A binder for this site on the Bacillota phosphocarrier protein HPr has a mixed surface to deal with. Greasy helical side chains lie beside a strand and loops bearing charges and backbone polar groups, and any polar group that gets buried needs a replacement for the water it loses.

The target sequence was: MVKRNIVLGNVANVQEFNRICGHMDFDVDLAQGKYLVDAKSIMGIFSLDMEKPLELCANTNDEALIDEKFKAFIQ

The starting antibody Fv was: VH: EVQLVQSGAEVKKPGSSVKVSCKASGGTISNYLISWVRQAPGQGLEWMGGIIPIIDTTNYAQKFQGRVTITADESTSTAYMELSSLRSEDTAVYYCARSVSPGLLTLASWGQGTLVTVSS VL: NFMLTQPHSVSESPGKTVTISCTRSSGSIERRGAYWYQQRPGSAPTTVIYRNDERPSGVPDRFSGSIDSSSNSASLTISGLKTEDEADYYCQSLDMSLDTIVFGGGTKLTVL

In silico complex, binder last:
Amino acid sequence: MVKRNIVLGNVANVQEFNRICGHMDFDVDLAQGKYLVDAKSIMGIFSLDMEKPLELCANTNDEALIDEKFKAFIQ
Amino acid sequence: EVQLVQSGAEVKKPGSSVKVSCKASGGTISNYLISWVRQAPGQGLEWMGGIIPIIDTTNYAQKFQGRVTITADESTSTAYMELSSLRSEDTAVYYCARSVSPGLLTLASWGQGTLVTVSS
Amino acid sequence: NFMLTQPHSVSESPGKTVTISCTRSSGSIERRGAYWYQQRPGSAPTTVIYRNDERPSGVPDRFSGSIDSSSNSASLTISGLKTEDEADYYCQSLDMSLDTIVFGGGTKLTVL
Repeated sequence: MVKRNIVLGNVANVQEFNRICGHMDFDVDLAQGKYLVDAKSIMGIFSLDMEKPLELCANTNDEALIDEKFKAFIQ
Repeated sequence: EVQLVQSGAEVKKPGSSVKVSCKASGGTISNYLISWVRQAPGQGLEWMGGIIPIIDTTNYAQKFQGRVTITADESTSTAYMELSSLRSEDTAVYYCARSVSPGLLTLASWGQGTLVTVSS
Repeated sequence: NFMLTQPHSVSESPGKTVTISCTRSSGSIERRGAYWYQQRPGSAPTTVIYRNDERPSGVPDRFSGSIDSSSNSASLTISGLKTEDEADYYCQSLDMSLDTIVFGGGTKLTVL
């Protein structure tokens, strides 16, 4: 499980983030406090406060892939 | 505060289509989920579908797939819902609702409703 | 791909407290979020609770939301019940597998 703190900030970033998640061969979740959503679900992502920090939870051991693909969002 | 004003009541024959409009004033629709929810007489609320206009993303409830089309015109701040192949069971009040941020699922602003009557 | 189950009706006297339940058949209601709407006769719905327990501006604090994780249910609690609270109440949650919104069947609150 690879975890990273991210910020999405706006609708355009959410759309790009969700597109990247859809190409991953593993589950990707976003956590915010007690909420946990499937990052492959666009409406799931929009149920969170996208202007505040989120935790990316990727079901993989490949840290380099995550850092490469999600670089634009990682704090 | 956004206000949603819907088009007027309609009487339709079975097999025809209806297109209901929902105009926002005092706000925009571009960055929000615009949902369509219907309520048959004496029945509960039923989500039909929604659109996020700026990314042109639509989602429909399975029950309405193939019969409903939801669109938006950002330049006029107006959303539309068109329901085809109407039957008597489609007689209902049709509401539009706009979300707020955060929580796109929060339908905080509702239109006044549009009665669509399907009769032979 | 789930159901939200609410009691068909509840009733209680003015000044008392009522609780309306909403049980989600699969997937965590706490993690997905529960939303509550009030609909008075002849009116459009209005939001009274969002994201489990948060109140929109203008909603009295006698309206509260809570979650019971063990039963996978949400509750709307109305204390100090007033005759104006007589309405239909709907819970709502997200279906992430279909990217859709689901409403519960609704609960008619009668204030006697």

All the structures and binding changes here were computed, and none was measured. H: and L: mark the antibody's heavy and light chains, each numbered sequentially, and unprefixed residues are the target's. A script chose the substitutions and applied them to the running best.

Step 1 was H:P102S + L:M96E. The CDR-H3 proline had no lasting contact, while the CDR-L3 methionine lay against V37 and G44. The predicted affinity exceeded that of the starting design, and both substitutions were carried forward. L:E96 hydrogen-bonded to the D38 backbone and met S41, while H:S102 grazed L48 and D49. Elsewhere, H:T57 gained a bond to Q15 and H:L104 reached M50, though contacts with V11 and L36 were lost. Pairing a carboxylate with a backbone amide plausibly helped, but neither change was tested alone.

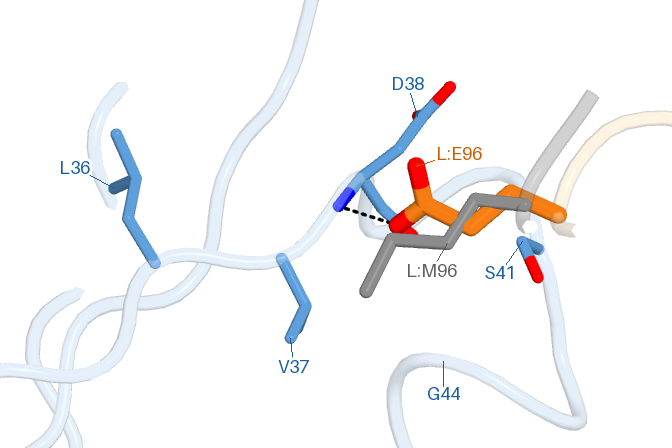
L:M96E, with the old side chain gray, the new one orange, and target residues including V37, D38 and S41 blue. Dashes in these pictures mark polar contacts in a single prediction; the text follows the consensus of the predictions, so the two can differ.

Step 2, L:D53F, replaced a CDR-L2 aspartate that formed a salt bridge with K34. The computed verdict was essentially unchanged binding, so the aspartate stayed. The ring rested against K34 and Y35, perhaps repaying the lost charge pair with nonpolar contact.

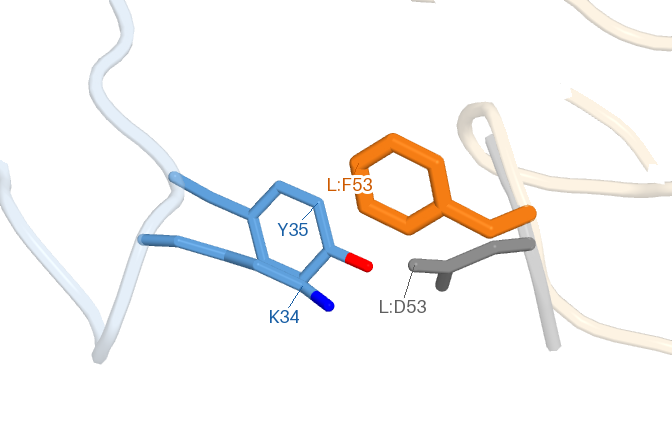
L:D53F beside K34 and Y35.

Step 3, L:E96R, reversed the charge of the glutamate that engaged S41 and the D38 backbone. Relative to the running best, it greatly weakened the modelled association. Arginine formed a salt bridge with D38, but the backbone bond disappeared, as did the one from L:D99 to M43. Those bonds were probably worth more than the new ion pair.

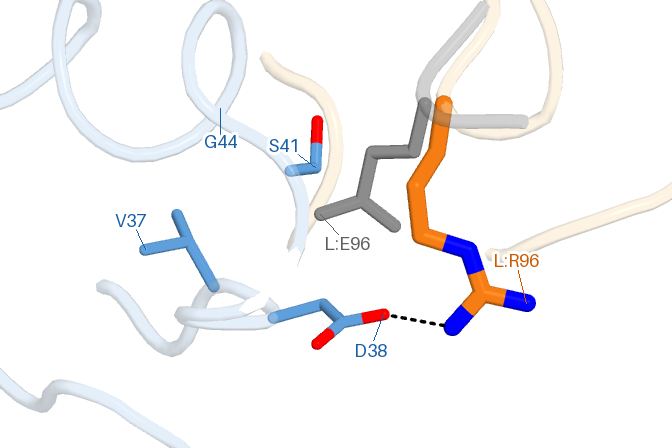
L:E96R among V37, D38, S41 and G44.

Step 4, H:I52R, changed a CDR-H2 isoleucine seated on V11 and F46. Afterward, the binder was predicted to hold on far more loosely than the running best. Arginine kept only F46, and H:L104 lost its packing against F46 and M50. A long, charged side chain seems poorly suited to this hydrophobic patch.

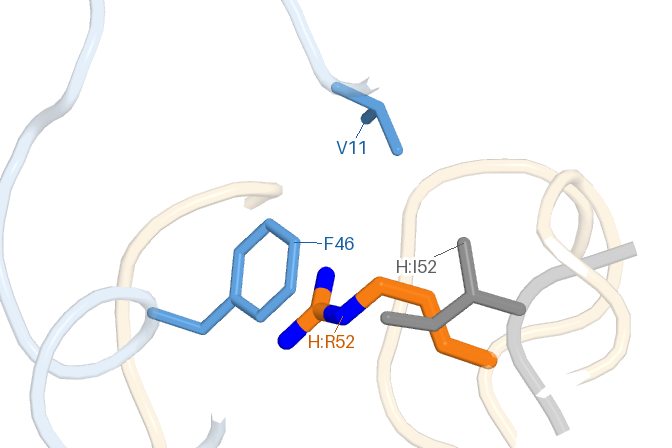
H:I52R next to V11 and F46.

Step 5 was H:S102R + L:L94I + L:E96F. The serine had skimmed L48 and D49, the CDR-L3 leucine touched M43, and the glutamate held the D38 backbone. The predicted affinity trailed that of the running best. Neither H:R102 nor L:I94 found a stable partner, and L:F96 covered D38, S41 and G44 without a hydrogen bond. Losing either that bond or the M43 contact could have been responsible.

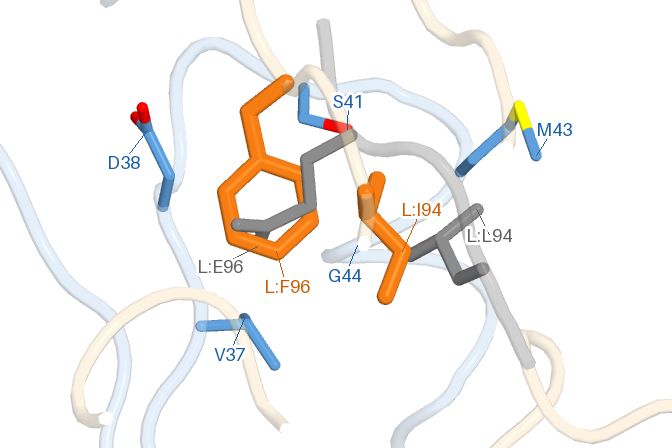
L:L94I + L:E96F near D38, S41, M43 and G44.

Step 6, H:L105F, enlarged a CDR-H3 leucine lying on M43 and S47. The model's verdict was sharply reduced binding. Phenylalanine touched the same residues, but L:D99 lost its bond to the M43 backbone, and heavy-chain contacts with Q15 and M50 also went. The ring may have pushed a snug interface out of position.

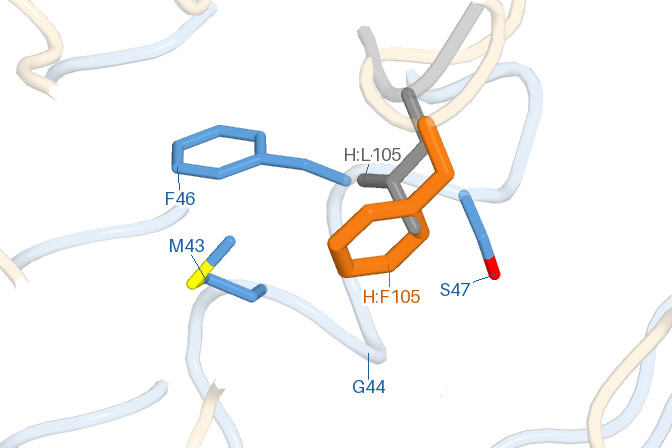
H:L105F with M43, G44, F46 and S47.

Step 7, L:R31Y, replaced a CDR-L1 arginine that leaned on L36. It strengthened the predicted association and became part of the running best. Tyrosine kept that contact and added a backbone-to-backbone hydrogen bond with L36. Such a bond does not require tyrosine, so any help from the ring was probably indirect, through the seating of the loop.

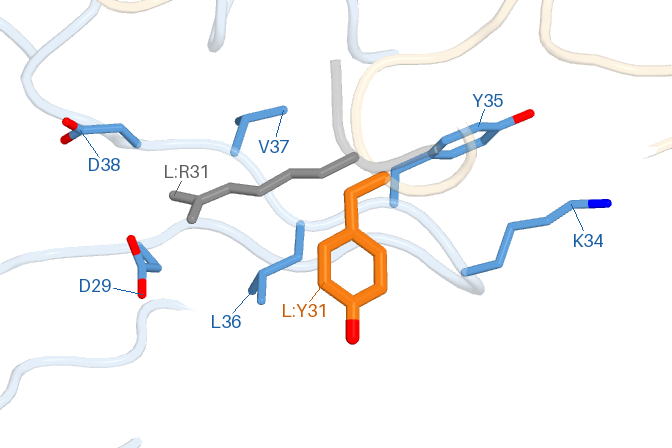
L:R31Y alongside D29 and the stretch from K34 to D38.

Step 8, H:S102D + L:Y31R, changed the serine at the fringe of L48, D49 and M50, and the tyrosine paired with L36. The binder was then expected to grip more loosely than the running best. L:R31 retained both L36 interactions, while H:D102 sat close to D49. Repulsion between the acids is a reasonable suspect, though giving up the tyrosine may also have cost something.

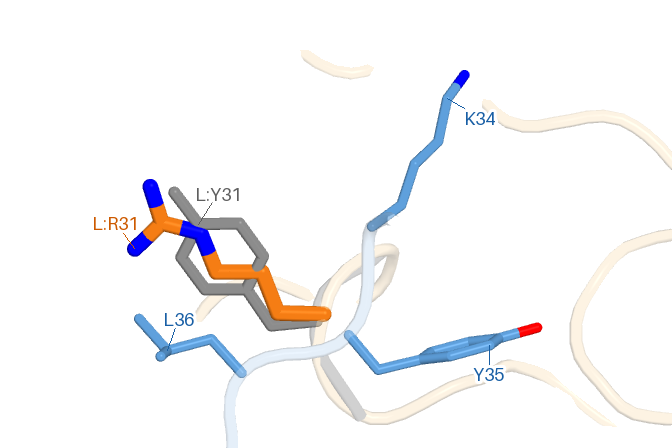
L:Y31R beside K34, Y35 and L36.

Step 9, H:S102R + L:Y31L + L:D99S, altered those same two residues and a CDR-L3 aspartate bonded to S41 and the M43 backbone. Computed affinity fell far below that of the running best. H:R102 formed a salt bridge with D49, L:L31 traded L36 for Y35, and L:S99 kept the S41 bond but lost the one to M43. The missing backbone bonds may have outweighed the added bridge.

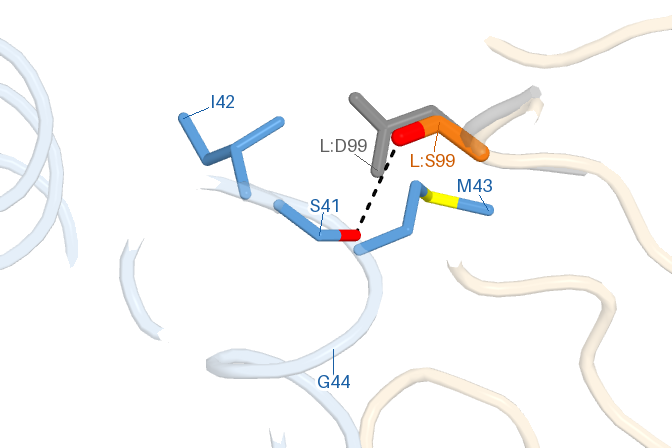
L:D99S with S41, I42, M43 and G44.

Step 10, H:L107M, changed a CDR-H3 residue with no persistent target contact. Predicted binding was about the same, and leucine was retained. Methionine did not engage the target either, which likely explains the indifference.

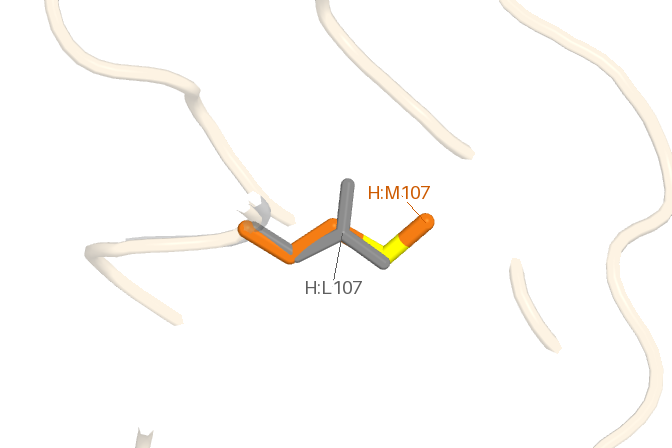
H:L107M, with no target residue near enough to draw.

Step 11, L:R51V, shortened a CDR-L2 arginine that lay against Y35 and bonded to it through its own backbone. This greatly weakened the modelled association relative to the running best. Valine preserved both interactions, yet the L:Y31 backbone bond to L36 vanished, along with contacts from L:E96 to V37 and H:L105 to F46. Arginine may therefore have supported the arrangement of the surrounding loops.

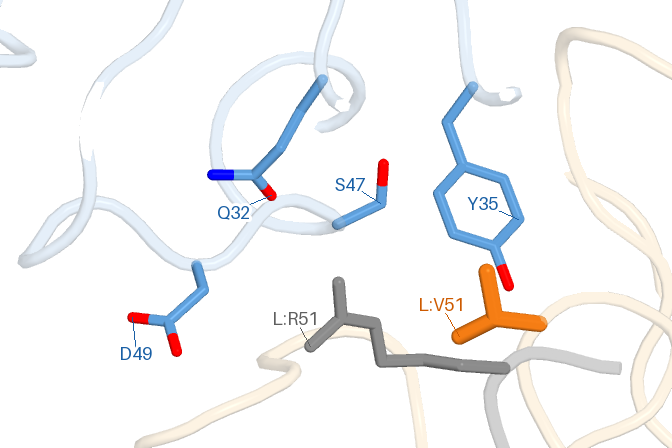
L:R51V among Q32, Y35, S47 and D49.

Step 12, H:S102R + L:Y31R, returned to the serine near D49 and the tyrosine on L36. The predicted hold was much looser than that of the running best. H:R102 paired with D49 but also approached the positive K52, while L:R31 touched L36 without the backbone bond. L:E96 also lost a bond to S41. Repulsion and lost hydrogen bonds could both have contributed.

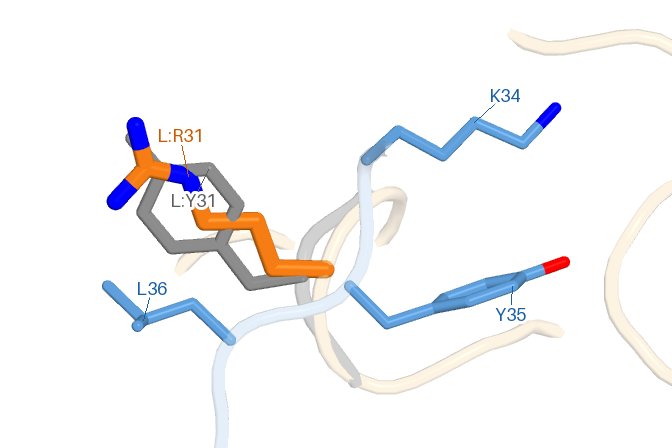
L:Y31R facing K34, Y35 and L36.

Step 13, L:Y31R + L:E96H, replaced the residues bonded to the backbones of L36 and D38. The expected affinity lagged far behind that of the running best. Both newcomers made only glancing contact, L:R31 with L36 and V37, and L:H96 with D38, S41 and G44. The light chain appeared to have lost much of its purchase on the strand.

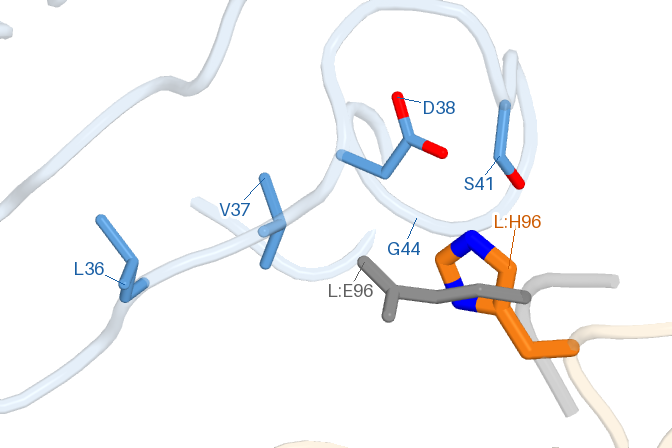
L:E96H near L36, V37, D38, S41 and G44.

Step 14 was H:I52V + H:S101K + L:Y31R. The isoleucine sat on V11 and F46, the CDR-H3 serine brushed M50 and E51, and the tyrosine paired with L36. The computed verdict was improved binding, and all three were carried forward. H:V52 and L:R31 kept their predecessors' contacts, and H:K101 only grazed E51. Meanwhile, H:N59 gained contact with M43 and L:L94 with G44. The smaller valine may have allowed closer seating, or lysine may have benefited from the nearby acid, but their effects cannot be separated.

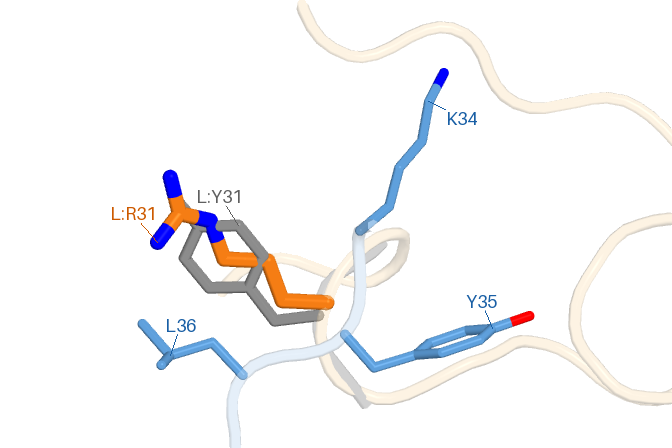
L:Y31R shown with K34, Y35 and L36.

Step 15, L:R31Y + L:D99I, changed the arginine on L36 and the aspartate now bonded to S41 and the backbones of I42 and M43. Relative to the running best, the pair severely weakened the predicted association. L:Y31 shifted to K34, L:I99 scarcely reached M43, and H:L33 and H:W47 lost M43 altogether. Since tyrosine had been favorable earlier, the likelier cause was isoleucine's inability to accept the aspartate's hydrogen bonds.

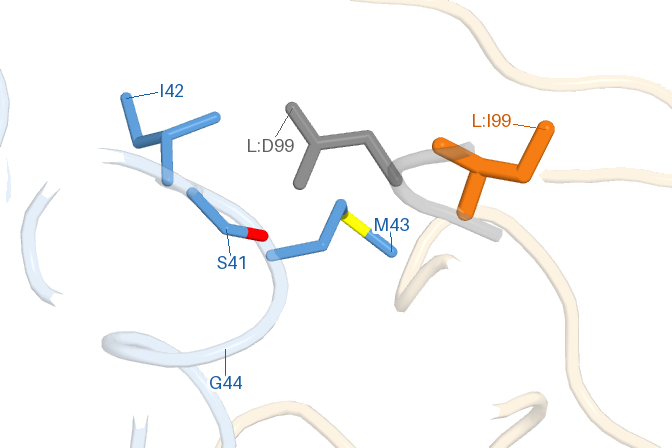
L:D99I beside S41, I42, M43 and G44.

Step 16, L:E30Y, replaced a CDR-L1 glutamate salt-bridged to K34. The modelled binder then held on less tightly than the running best. Tyrosine still touched K34, and L:D53 took up a bridge to it, but light-chain contacts with V37 and G44 were lost. The substitute bridge apparently did not make up the difference.

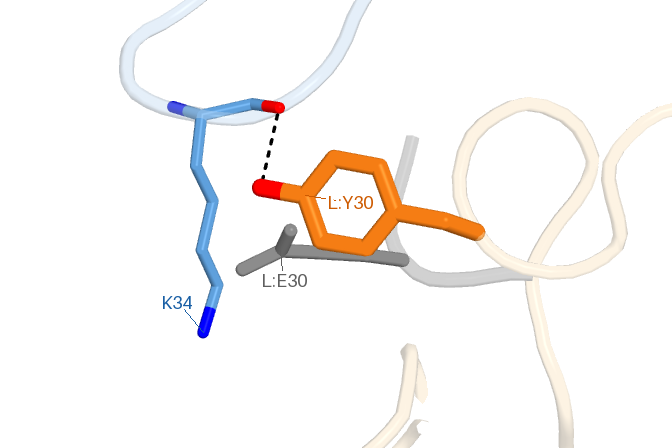
L:E30Y next to K34.

Step 17 was H:G103E + L:E96S. The CDR-H3 glycine lightly touched F46, S47 and L48, while the glutamate engaged V37, D38 and S41. Predicted affinity roughly equalled that of the running best, which stayed in place. L:S96 kept only its backbone bond to S41, but H:E103 settled against S47 and L48, and H:S102 gained a backbone-to-backbone bond with M50. Gains in one loop may have offset losses in the other.

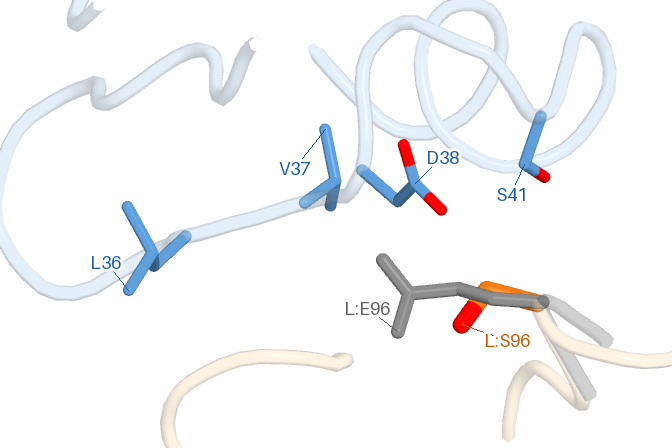
L:E96S with L36, V37, D38 and S41.

The overall best came from step 14 and was predicted to bind far better than the start, with a confidently modelled interface. Its net changes were H:I52V + H:S101K + H:P102S + L:M96E.

Its sequence was: VH: EVQLVQSGAEVKKPGSSVKVSCKASGGTISNYLISWVRQAPGQGLEWMGGIVPIIDTTNYAQKFQGRVTITADESTSTAYMELSSLRSEDTAVYYCARSVKSGLLTLASWGQGTLVTVSS VL: NFMLTQPHSVSESPGKTVTISCTRSSGSIERRGAYWYQQRPGSAPTTVIYRNDERPSGVPDRFSGSIDSSSNSASLTISGLKTEDEADYYCQSLDESLDTIVFGGGTKLTVL

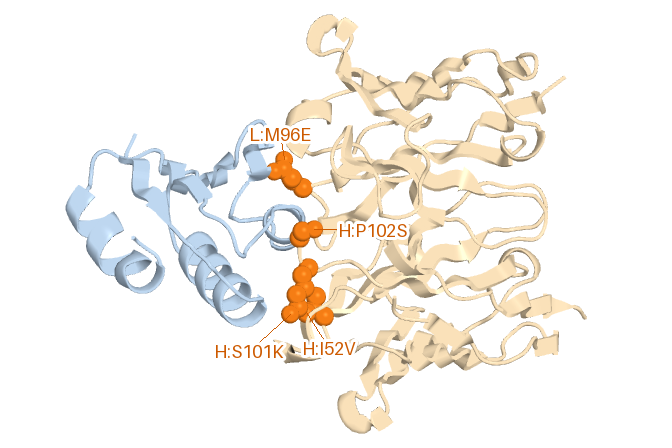
The whole final complex, with the target pale blue, the binder pale orange, and side chains that differ from the start as orange spheres.

For this target, the predictions favored hydrogen-bond acceptors aimed at its backbone: aspartate at L:99 for the S41 to M43 segment, and glutamate at L:96 for D38. Serine at L:96 broke even only alongside a CDR-H3 change, and designs with arginine, phenylalanine or histidine there fared worse. The hydrophobic patch was best served by modest aliphatic side chains, with H:V52 and H:I55 on V11, H:V52 and H:L104 on F46, and H:L105, L:L94 and L:I101 around M43.

Along the strand, the models favored arginine at L:51 beside Y35, glutamate at L:30 for K34, and backbone pairing between L:31 and L36, which either arginine or tyrosine could supply. Small, neutral serine suited H:102, although its charged replacements were only tried in combinations. The predictions argued against arginine at H:52, extra bulk at H:105, and giving up a hydrogen bond to the target's backbone in exchange for a salt bridge.